# Reading a Nanobody Interface on a Ubiquitin-Conjugating Enzyme E2, Mutation by Mutation

## The starting design and how it sits

The target was a ubiquitin-conjugating enzyme E2 from Chloropicon, a member of the family that carries activated ubiquitin on its way to substrates. The binder was a nanobody, a single antibody domain that usually meets its target through three loops, CDR1, CDR2 and CDR3. Residues are numbered sequentially along each chain shown.

Target sequence: MANIPRSFRLLEELERAEKGQVDGTISYGLDQEDDVNLVHWVASIMDRNGDLHSLKLECSPEYPNKPPKVYFTPRIDNKHVLPDGQVNTNFWMIKDWNSSYSIEKLLKAIRDNIILGRRM

Starting binder sequence: QVQLQESGGGLVQAGGSLRLSCAASGRTDGVRARGWFRQAPGKEREFVAAIVVIPGITYDADSVKGRFAISRDNAKNTVYLQMNSLKPEDTAVYYCAASETMLYVDNERAYAYWGQGTQVTVSS

A model of the two together, with the target as the first chain:
């Protein structure tokens, strides 16, 4: 059986975010309303103090077979975050990406392991 | 509650062109997809084209690919179906429809709101 088309998968993820059907500390959506190729996404993750951390994601033509590229904007200091703000591809969920994973699942892993786990 | 009104149907020679319009009114804030379907006499209604309102992704049925194009005028809450290189087989009643989901847009069951239809007749 062929994989679900990329656009259907990304529209499903977009609709979930728009309808509030994602974790309450996570939001994401398209960077530009006219991005017909569904490439450029923005996201926010709420930390333990209620502060928002902003990210950008790029979904390649191979999504969901390949993970998005993820950037903190602005950059944060963390062993998994490169000088340009990119979450390193050695981060476990990116390195061992599975096509069943989603933008929400990736953002939750980043929240739990990079934002919340970087201190305490 | 969404009301839809088609216009632009009529008689046209094979090889000709026609543009259908579908104006939407009422509470359109929840509309995420707009579509066109058609039904020829004695046949089941079939998908023609759809557009996901944001970001504007379009879908076309294989039978019309390259000949028909759906588009949307955001300011007028109106979608269009540009029909080129028309064939007698395109003769049908064309219905516009609106959906609150951006998924399964080629399936008529996704659409909650329907227009009354406009006749397109293509003569040989």
């Amino acid at each position: 059986m062929a994989n679900i088309p990329r656009s259907f998968r990304l529209l499903e993820e977009l609709e979930r975010a728009e309808k509030g059907q994602v974790d309450g500390t996570i939001s994401y959506g398209l960077d530009q309303e006219d991005d017909v190729n569904l490439v450029h996404w923005v996201a926010s993750i709420m930390d333990r103090n209620g502060d928002l951390h902003s990210l950008k994601l790029e979904c390649s033509p191979e999504y969901p077979n390949k993970p998005p590229k993820v950037y903190f904007t602005p950059r944060i200091d963390n062993k998994h975050v490169l000088p340009d703000g990119q979450v390193n591809t050695n981060f476990w969920m990116i390195k061992d990406w599975n096509s069943s994973y989603s933008i929400e699942k990736l953002l939750k892993a980043i929240r739990d392991n990079i934002i919340l786990g970087r201190r305490m | 509650q969404v009301q839809l009104q088609e216009s632009g149907g009529g008689l046209v020679q094979a090889g000709g062109s026609l543009r259908l319009s579908c104006a939407a009114s009422g509470r359109t804030d929840g509309v995420r997809a707009r579509g066109w379907f058609r039904q020829a006499p004695g046949k089941e209604r079939e998908f023609v084209a759809a557009i996901v309102v944001i970001p504007g992704i379009t879908y076309d049925a294989d039978s019309v690919k390259g000949r028909f194009a759906i588009s949307r005028d955001n300011a007028k809450n109106t979608v269009y179906l540009q029909m080129n290189s028309l064939k007698p087989e395109d003769t049908a009643v064309y219905y516009c429809a609106a959906s609150e989901t951006m998924l399964y847009v080629d399936n008529e069951r996704a659409y909650a709101y329907w227009g009354q239809g406009t006749q397109v007749t293509v003569s040989s």

Every effect described here was inferred by a structure prediction model judging the interface, and none has been confirmed at the bench.

In the starting model, the nanobody lay against a target helix, touching residues between Phe8 and Glu18, and reached across to a strand and loop between Leu30 and Leu38. From CDR1, binder Arg32 formed a salt bridge with target Glu18. From CDR2, Val52 met Leu11, Ile54 met Glu33, Pro55 covered Leu30, Asp34, Asp35, Val36 and Leu38, and Ile57 nestled among Leu11, Val36 and Leu38. From CDR3, Thr101 hydrogen-bonded to Glu15; Met102 sat against Leu11, Leu14 and Glu15, its backbone also hydrogen-bonding to Glu15; Leu103 reached Phe8, Leu11, Glu12 and Glu15; and Tyr104 leaned on Phe8.

This design was the first reference. A variant replaced it only when predicted to bind better.

## Round 1: p.Arg32Lys + p.Leu103Arg

Against the reference, p.Arg32Lys + p.Leu103Arg was predicted to leave the binder essentially unchanged, so the reference stayed. Lys32 kept only a faint contact with target Glu18, losing the salt bridge. Arg103 gave up Phe8 and Leu11 but stayed beside Glu12 and Glu15, while binder Tyr59 gained contact with Ser7. Perhaps arginine's attraction to the two glutamates offset the lost greasy contacts.

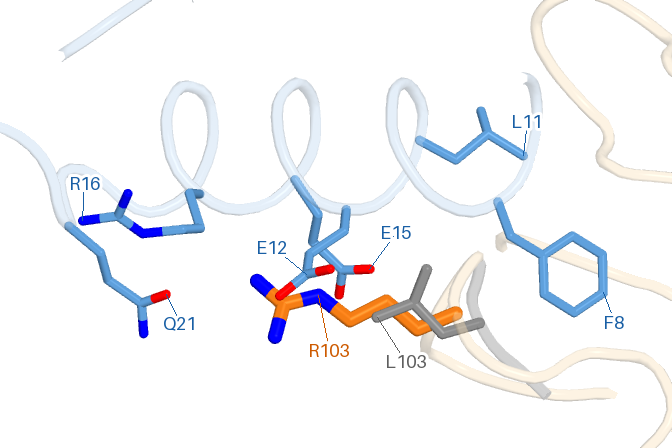
Binder p.Leu103Arg near target Phe8, Leu11, Glu12 and Glu15, with the old side chain in gray, the new one in orange and the target's residues in blue. Here and below, any dashes link polar atoms that lie close in one sampled model; the text follows the consensus of the predictions, so the two can differ.

## Round 2: p.Arg32His + p.Glu100Val

The complex between the target and the p.Arg32His + p.Glu100Val variant was predicted to bind far less tightly than the reference, which was kept. Arg32 had paired with target Glu18, and Glu100, in CDR3, had lightly touched Lys19. The model could not place the variant reliably, so no new contacts can be read. Both mutations weakened or removed a charge facing an oppositely charged target residue, a plausible reason for the drop.

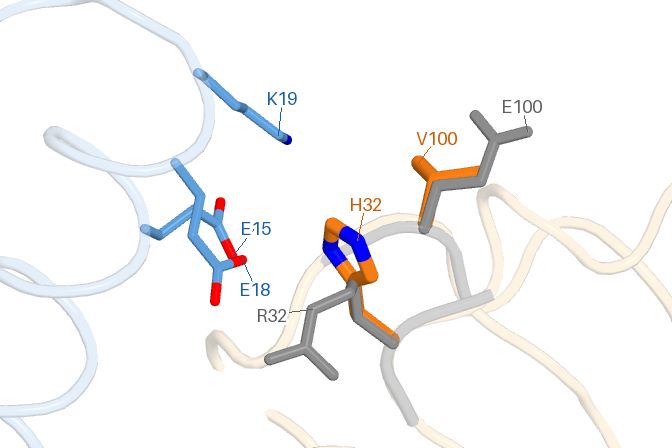
Binder p.Arg32His and p.Glu100Val near target Glu15, Glu18 and Lys19, with the variant laid onto the earlier pose.

## Round 3: p.Arg32Gly + p.Leu103Glu

With p.Arg32Gly + p.Leu103Glu in this binder, predicted binding to the target went down sharply, and the reference stood. Glycine has no side chain with which to replace Arg32's salt bridge to Glu18. Glu103 took the place of a leucine that had touched Phe8, Leu11, Glu12 and Glu15. No dependable placement emerged, but a negative charge beside two target glutamates would be expected to repel.

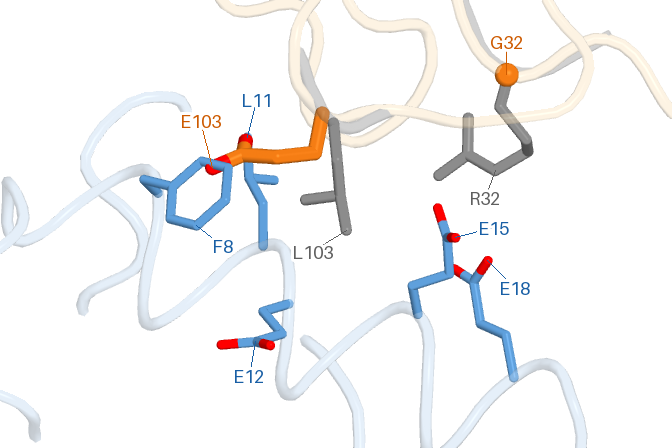
Binder p.Arg32Gly and p.Leu103Glu near target Phe8, Leu11, Glu12, Glu15 and Glu18, with the variant laid onto the earlier pose.

## Round 4: p.Val52Tyr + p.Ile57His

Logged p.Val52Tyr + p.Ile57His. Predicted affinity for the target: much worsened, with the reference retained. Both positions lie in CDR2. Val52 had rested on target Leu11, and Ile57 had touched Leu11, Val36 and Leu38. The variant's position was too uncertain to reveal its contacts. The larger tyrosine and the more polar histidine may both have suited this greasy patch poorly, though the pair cannot be separated.

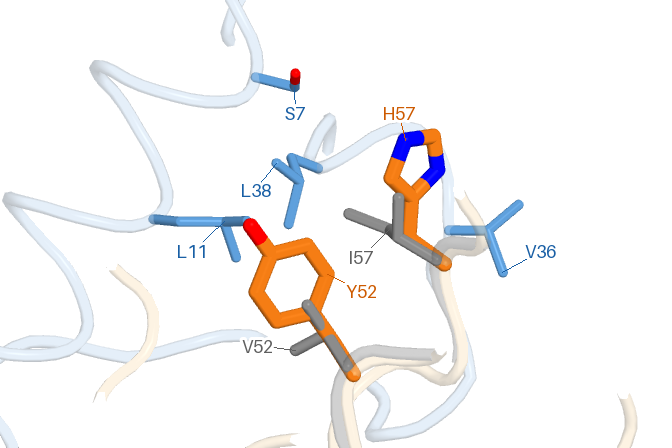
Binder p.Val52Tyr and p.Ile57His near target Ser7, Leu11, Val36 and Leu38, with the variant laid onto the earlier pose.

## Round 5: p.Glu100Met + p.Met102Phe

Seemingly, the predicted affinity of the p.Glu100Met + p.Met102Phe variant was much lower than that of the reference, which remained in place. Glu100 had only grazed target Lys19, whereas Met102 had covered Leu11 and Leu14 and bonded to Glu15 through its backbone. The new complex was not modelled with confidence. Losing the negative charge near Lys19 may have contributed, but the share owed to Phe102 is unknown.

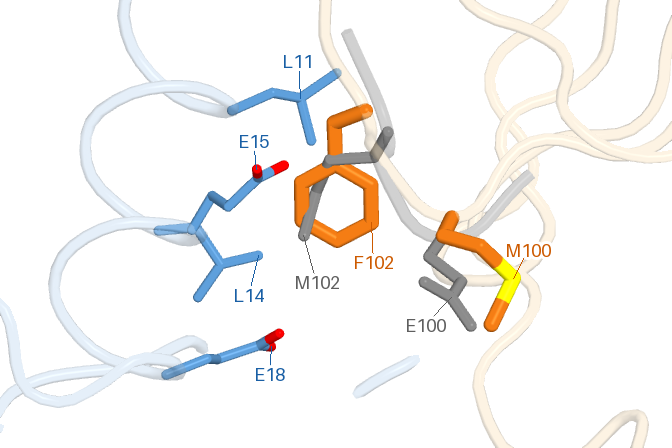
Binder p.Glu100Met and p.Met102Phe near target Leu11, Leu14, Glu15 and Glu18.

## Round 6: p.Arg32Asp + p.Ile57Val

Against the reference, p.Arg32Asp + p.Ile57Val was predicted to leave a much poorer binder, so neither mutation was carried forward. Asp32 replaced the arginine that had paired with target Glu18, and Val57 slightly shortened the side chain touching Leu11, Val36 and Leu38. The model gave no trustworthy arrangement. The likeliest inference is charge reversal: aspartate would repel Glu18 where arginine attracted it.

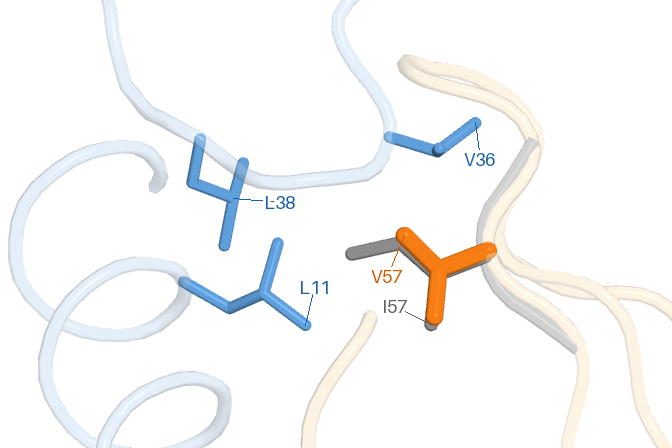
Binder p.Ile57Val near target Leu11, Val36 and Leu38, with the variant laid onto the earlier pose.

## Round 7: p.Glu100Asp + p.Met102Tyr

The complex between the target and the p.Glu100Asp + p.Met102Tyr variant was predicted to bind more tightly than the reference, and it became the new reference. Asp100 gained a backbone hydrogen bond to target Lys19. Tyr102 kept methionine's contacts with Leu11, Leu14 and Glu15, including the backbone bond, and added contact and a hydrogen bond with Glu18. Arg32 now also touched Glu15 and Lys19, the latter a neighbor of like charge, while Leu103 lost Glu15. Tyrosine's mix of aromatic ring and polar hydroxyl may suit a site where leucines adjoin glutamates.

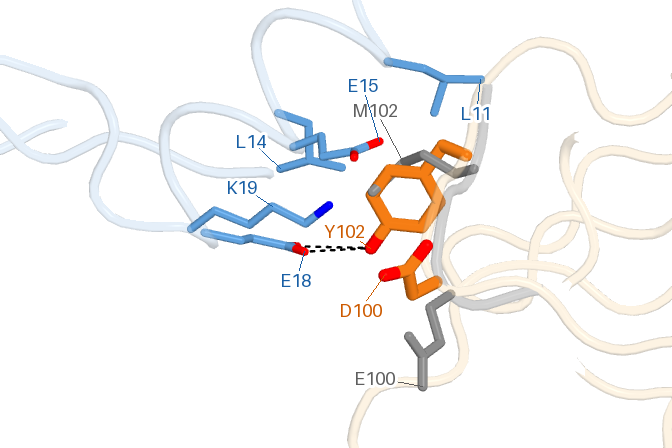
Binder p.Glu100Asp and p.Met102Tyr near target Leu11, Leu14, Glu15, Glu18 and Lys19.

## Round 8: p.Ile54Arg + p.Thr101Ser + p.Glu108Tyr + p.Arg109Glu

With p.Ile54Arg + p.Thr101Ser + p.Glu108Tyr + p.Arg109Glu in this binder, predicted binding to the target went up, and all four mutations entered the reference. Arg54 still lay against target Glu33, and Ser101 kept the hydrogen bond to Glu15. Positions 108 and 109, late in CDR3, had no steady target contact before or after. Arg32 lost its touch on Glu15. The contacts hardly account for the gain; a positive charge beside Glu33 is one possible contributor.

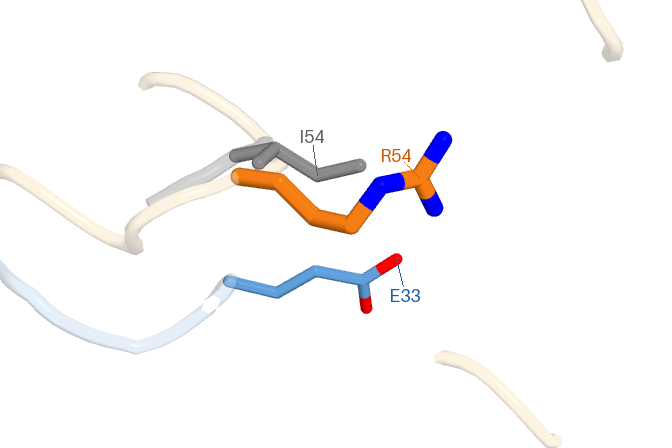
Binder p.Ile54Arg beside target Glu33.

## Round 9: p.Asp100Gly + p.Tyr102Arg

Logged p.Asp100Gly + p.Tyr102Arg. Predicted affinity for the target: much worsened, leaving the reference as it was. Gly100 lost the backbone bond to target Lys19, keeping slight contact with Lys19 and Glu15. Arg102 formed salt bridges with Glu15 and Glu18 and kept its backbone bond to Glu15, but no longer covered Leu11. Elsewhere, Leu103 lost Phe8, Arg32 lost Lys19, and Tyr59 gained Phe8. The new charge pairs apparently did not repay the lost contacts.

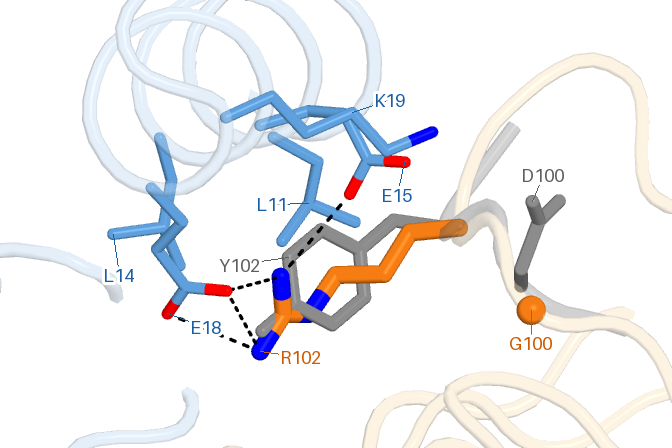
Binder p.Asp100Gly and p.Tyr102Arg near target Leu11, Leu14, Glu15, Glu18 and Lys19.

## Round 10: p.Val52Ile + p.Ala110Ser

Seemingly, the predicted affinity of the p.Val52Ile + p.Ala110Ser variant was higher than that of the reference, and the variant took its place. Ile52 rested on target Leu11, just as Val52 had. Residue 110 had no steady target contact in either version. The contact pattern therefore does not explain the improvement, although isoleucine's slightly larger greasy surface may have covered Leu11 better.

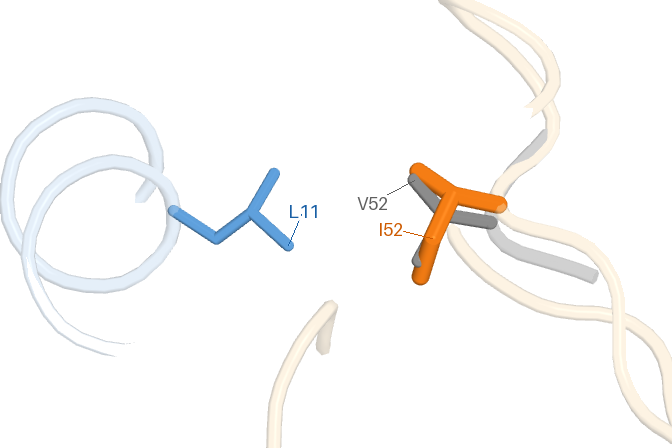
Binder p.Val52Ile against target Leu11.

## Round 11: p.Arg32Lys + p.Arg54Lys + p.Ser101Thr + p.Leu103Phe

Against the reference, p.Arg32Lys + p.Arg54Lys + p.Ser101Thr + p.Leu103Phe was predicted to leave a much poorer binder, and none of the four was kept. The residues replaced had met Glu18 and Lys19 (Arg32), Glu33 (Arg54), Glu15 (Ser101), and Phe8, Leu11 and Glu12 (Leu103). The model settled on no reliable arrangement. Lys32 and Thr101 had each appeared in designs that held up, so the bulkier Phe103 is a reasonable suspect, but not a proven one.

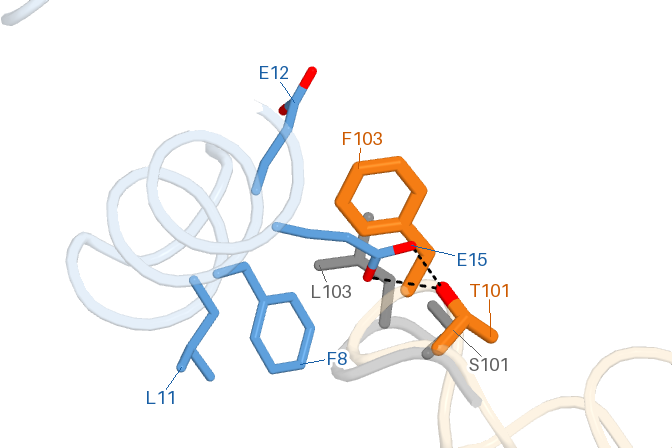
Binder p.Ser101Thr and p.Leu103Phe near target Phe8, Leu11, Glu12 and Glu15.

## Round 12: p.Leu103Ile + p.Tyr104Arg

The complex between the target and the p.Leu103Ile + p.Tyr104Arg variant was predicted to bind less tightly than the reference, which stayed. Ile103 lost target Phe8 and Leu11, retaining Glu12 and adding Glu15. Arg104 lost the contact with Phe8. Tyr59 and Asp106 moved onto Phe8, and Tyr59 also hydrogen-bonded to Ser7. These gains seem not to have made up for the greasy and aromatic contacts lost.

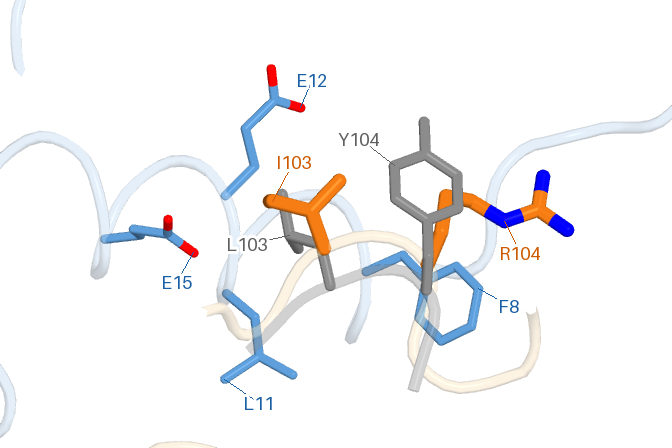
Binder p.Leu103Ile and p.Tyr104Arg near target Phe8, Leu11, Glu12 and Glu15.

## Round 13: p.Ile52Tyr + p.Pro55Tyr

With p.Ile52Tyr + p.Pro55Tyr in this binder, predicted binding to the target went down sharply, and the reference held. Ile52 had covered Leu11, while Pro55 had touched five target residues: Leu30, Asp34, Asp35, Val36 and Leu38. With the variant's placement unresolved, its contacts are unknown. Two bulky tyrosines may have been too large for the close fit of CDR2.

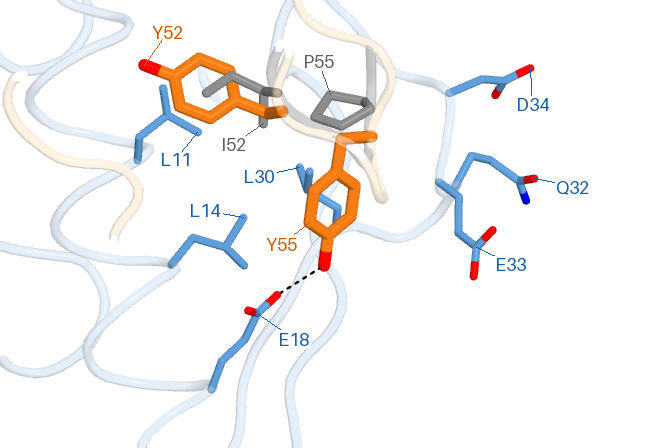
Binder p.Ile52Tyr and p.Pro55Tyr near target Leu11, Leu30, Glu33 and Asp34.

## Round 14: p.Ile57Leu + p.Ser101Val

Logged p.Ile57Leu + p.Ser101Val. Predicted affinity for the target: worsened, so the reference was retained. Leu57 made only light contact with target Ser7, Leu11 and Val36, and lost Leu38. Val101 still touched Glu15 but no longer hydrogen-bonded to it, as expected of a side chain with no polar group. Either loss could have contributed.

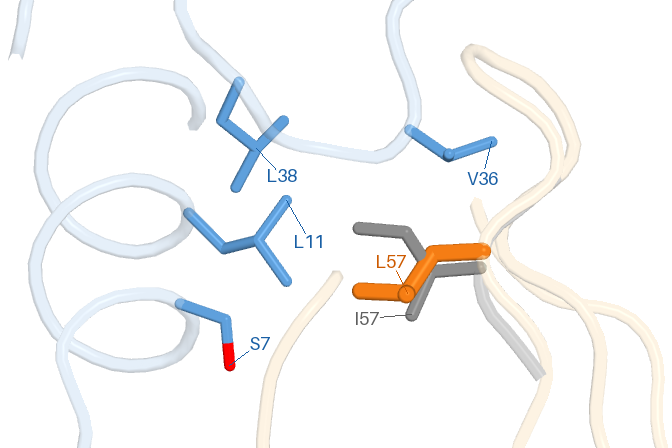
Binder p.Ile57Leu near target Ser7, Leu11, Val36 and Leu38.

## Round 15: p.Ile52Phe + p.Ile57Val + p.Tyr59His + p.Asp100Leu

Seemingly, the predicted affinity of the p.Ile52Phe + p.Ile57Val + p.Tyr59His + p.Asp100Leu variant was much lower than that of the reference, which was kept. The replaced residues had covered Leu11 (Ile52), bridged Leu11, Val36 and Leu38 (Ile57), brushed Ser7 and Leu11 (Tyr59), and bonded to Lys19 through the backbone (Asp100). No firm placement was produced. Leu100's lack of charge beside Lys19 may have hurt, but four simultaneous mutations prevent a clear assignment.

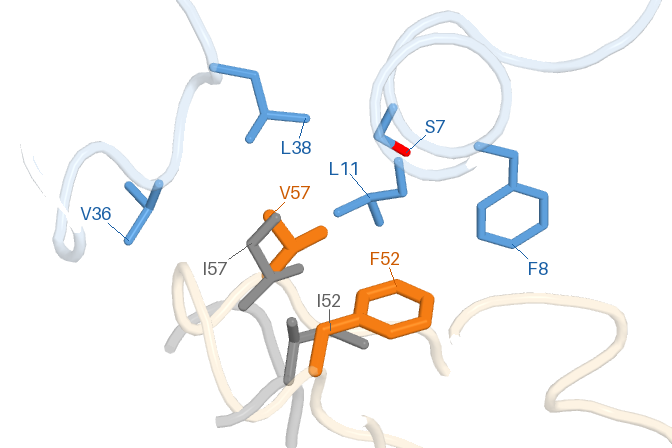
Binder p.Ile52Phe and p.Ile57Val near target Ser7, Phe8, Leu11, Val36 and Leu38.

## Round 16: p.Tyr59Asn + p.Asp100Trp

Against the reference, p.Tyr59Asn + p.Asp100Trp was predicted to leave a much poorer binder, and the reference stayed. Tyr59 had made slight contact with target Ser7 and Leu11; Asp100 had held Lys19 through its backbone. The model could not position the variant convincingly. Tryptophan is far larger than aspartate and carries no charge to complement Lys19, which may have disturbed this part of CDR3.

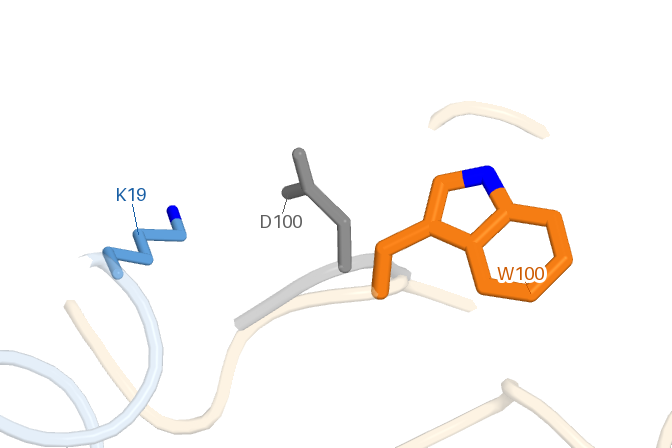
Binder p.Asp100Trp near target Lys19.

## Round 17: p.Tyr59Trp + p.Tyr102Phe

The complex between the target and the p.Tyr59Trp + p.Tyr102Phe variant was predicted to bind far less tightly than the reference, which was again retained. Trp59 settled on target Leu11. Phe102 kept its contacts with Leu11, Leu14, Glu15 and Glu18 and its backbone bond to Glu15, but lost the hydrogen bond to Glu18, since phenylalanine lacks tyrosine's hydroxyl. Leu103 and Tyr104 both lost Phe8. The two mutations' effects cannot be separated.

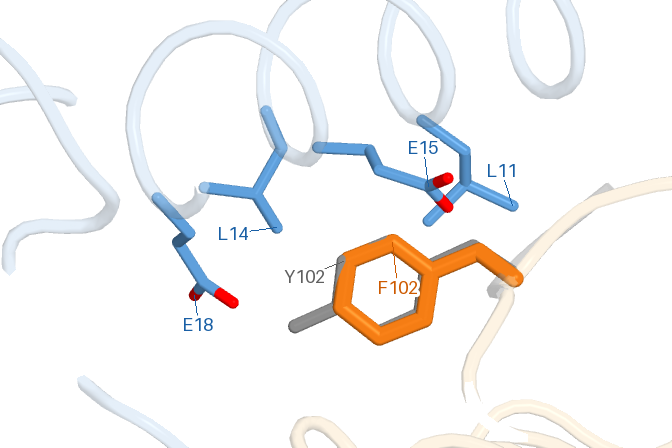
Binder p.Tyr102Phe near target Leu11, Leu14, Glu15 and Glu18.

## The final design

The best design was the reference set in round 10, combining the mutations from rounds 7, 8 and 10. It was predicted to bind far better than the starting design, with a confidently modelled interface.

Final binder sequence: QVQLQESGGGLVQAGGSLRLSCAASGRTDGVRARGWFRQAPGKEREFVAAIIVRPGITYDADSVKGRFAISRDNAKNTVYLQMNSLKPEDTAVYYCAASDSYLYVDNYESYAYWGQGTQVTVSS

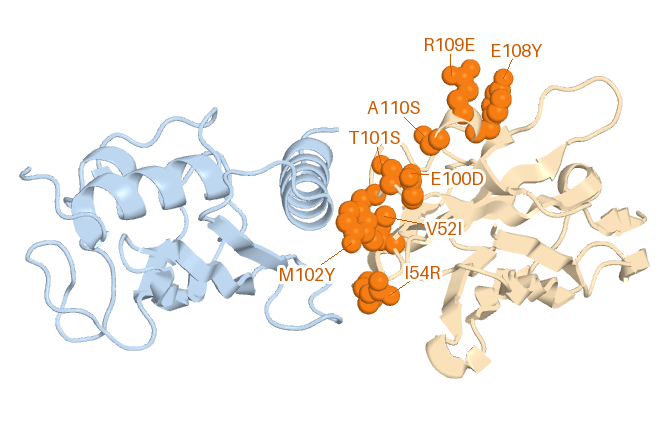
The whole final complex, with the target in pale blue, the binder in pale orange and the side chains that differ from the start shown as orange spheres.

## What this target wants from a binder

The predictions favor a binder that combines greasy contacts with well-placed polar ones. In CDR2, position 52 did best with a compact aliphatic side chain over target Leu11; variants with tyrosine or phenylalanine there fell sharply, always alongside other mutations. Isoleucine served best at 57, where histidine, valine and leucine all appeared in weaker variants. Pro55 is worth keeping for its broad contact, though its only replacement was tested together with a change at 52. Arginine at 54 is a sensible partner for Glu33.

In CDR3, tyrosine at 102 is favored because it can cover Leu11 and Leu14 while hydrogen-bonding to Glu18. Neither arginine nor phenylalanine matched it, though each came with a second mutation. Position 100, beside Lys19, favored an acidic residue, with aspartate in the best design; glycine and uncharged, greasy replacements all appeared in much weaker variants. A small hydroxyl residue at 101 preserves the bond to Glu15. Leucine at 103 and tyrosine at 104 serve the Phe8 side, although arginine at 103 was once tolerated.

In CDR1, a positive charge at 32 suits Glu18. Arginine is the safer choice, since lysine held up once and failed once in a larger bundle. Above all, avoid acidic side chains facing the helix's glutamates, and be wary of bulky aromatics at 52. Changes at 108 to 110 accompanied gains without touching the target steadily, so their value remains open.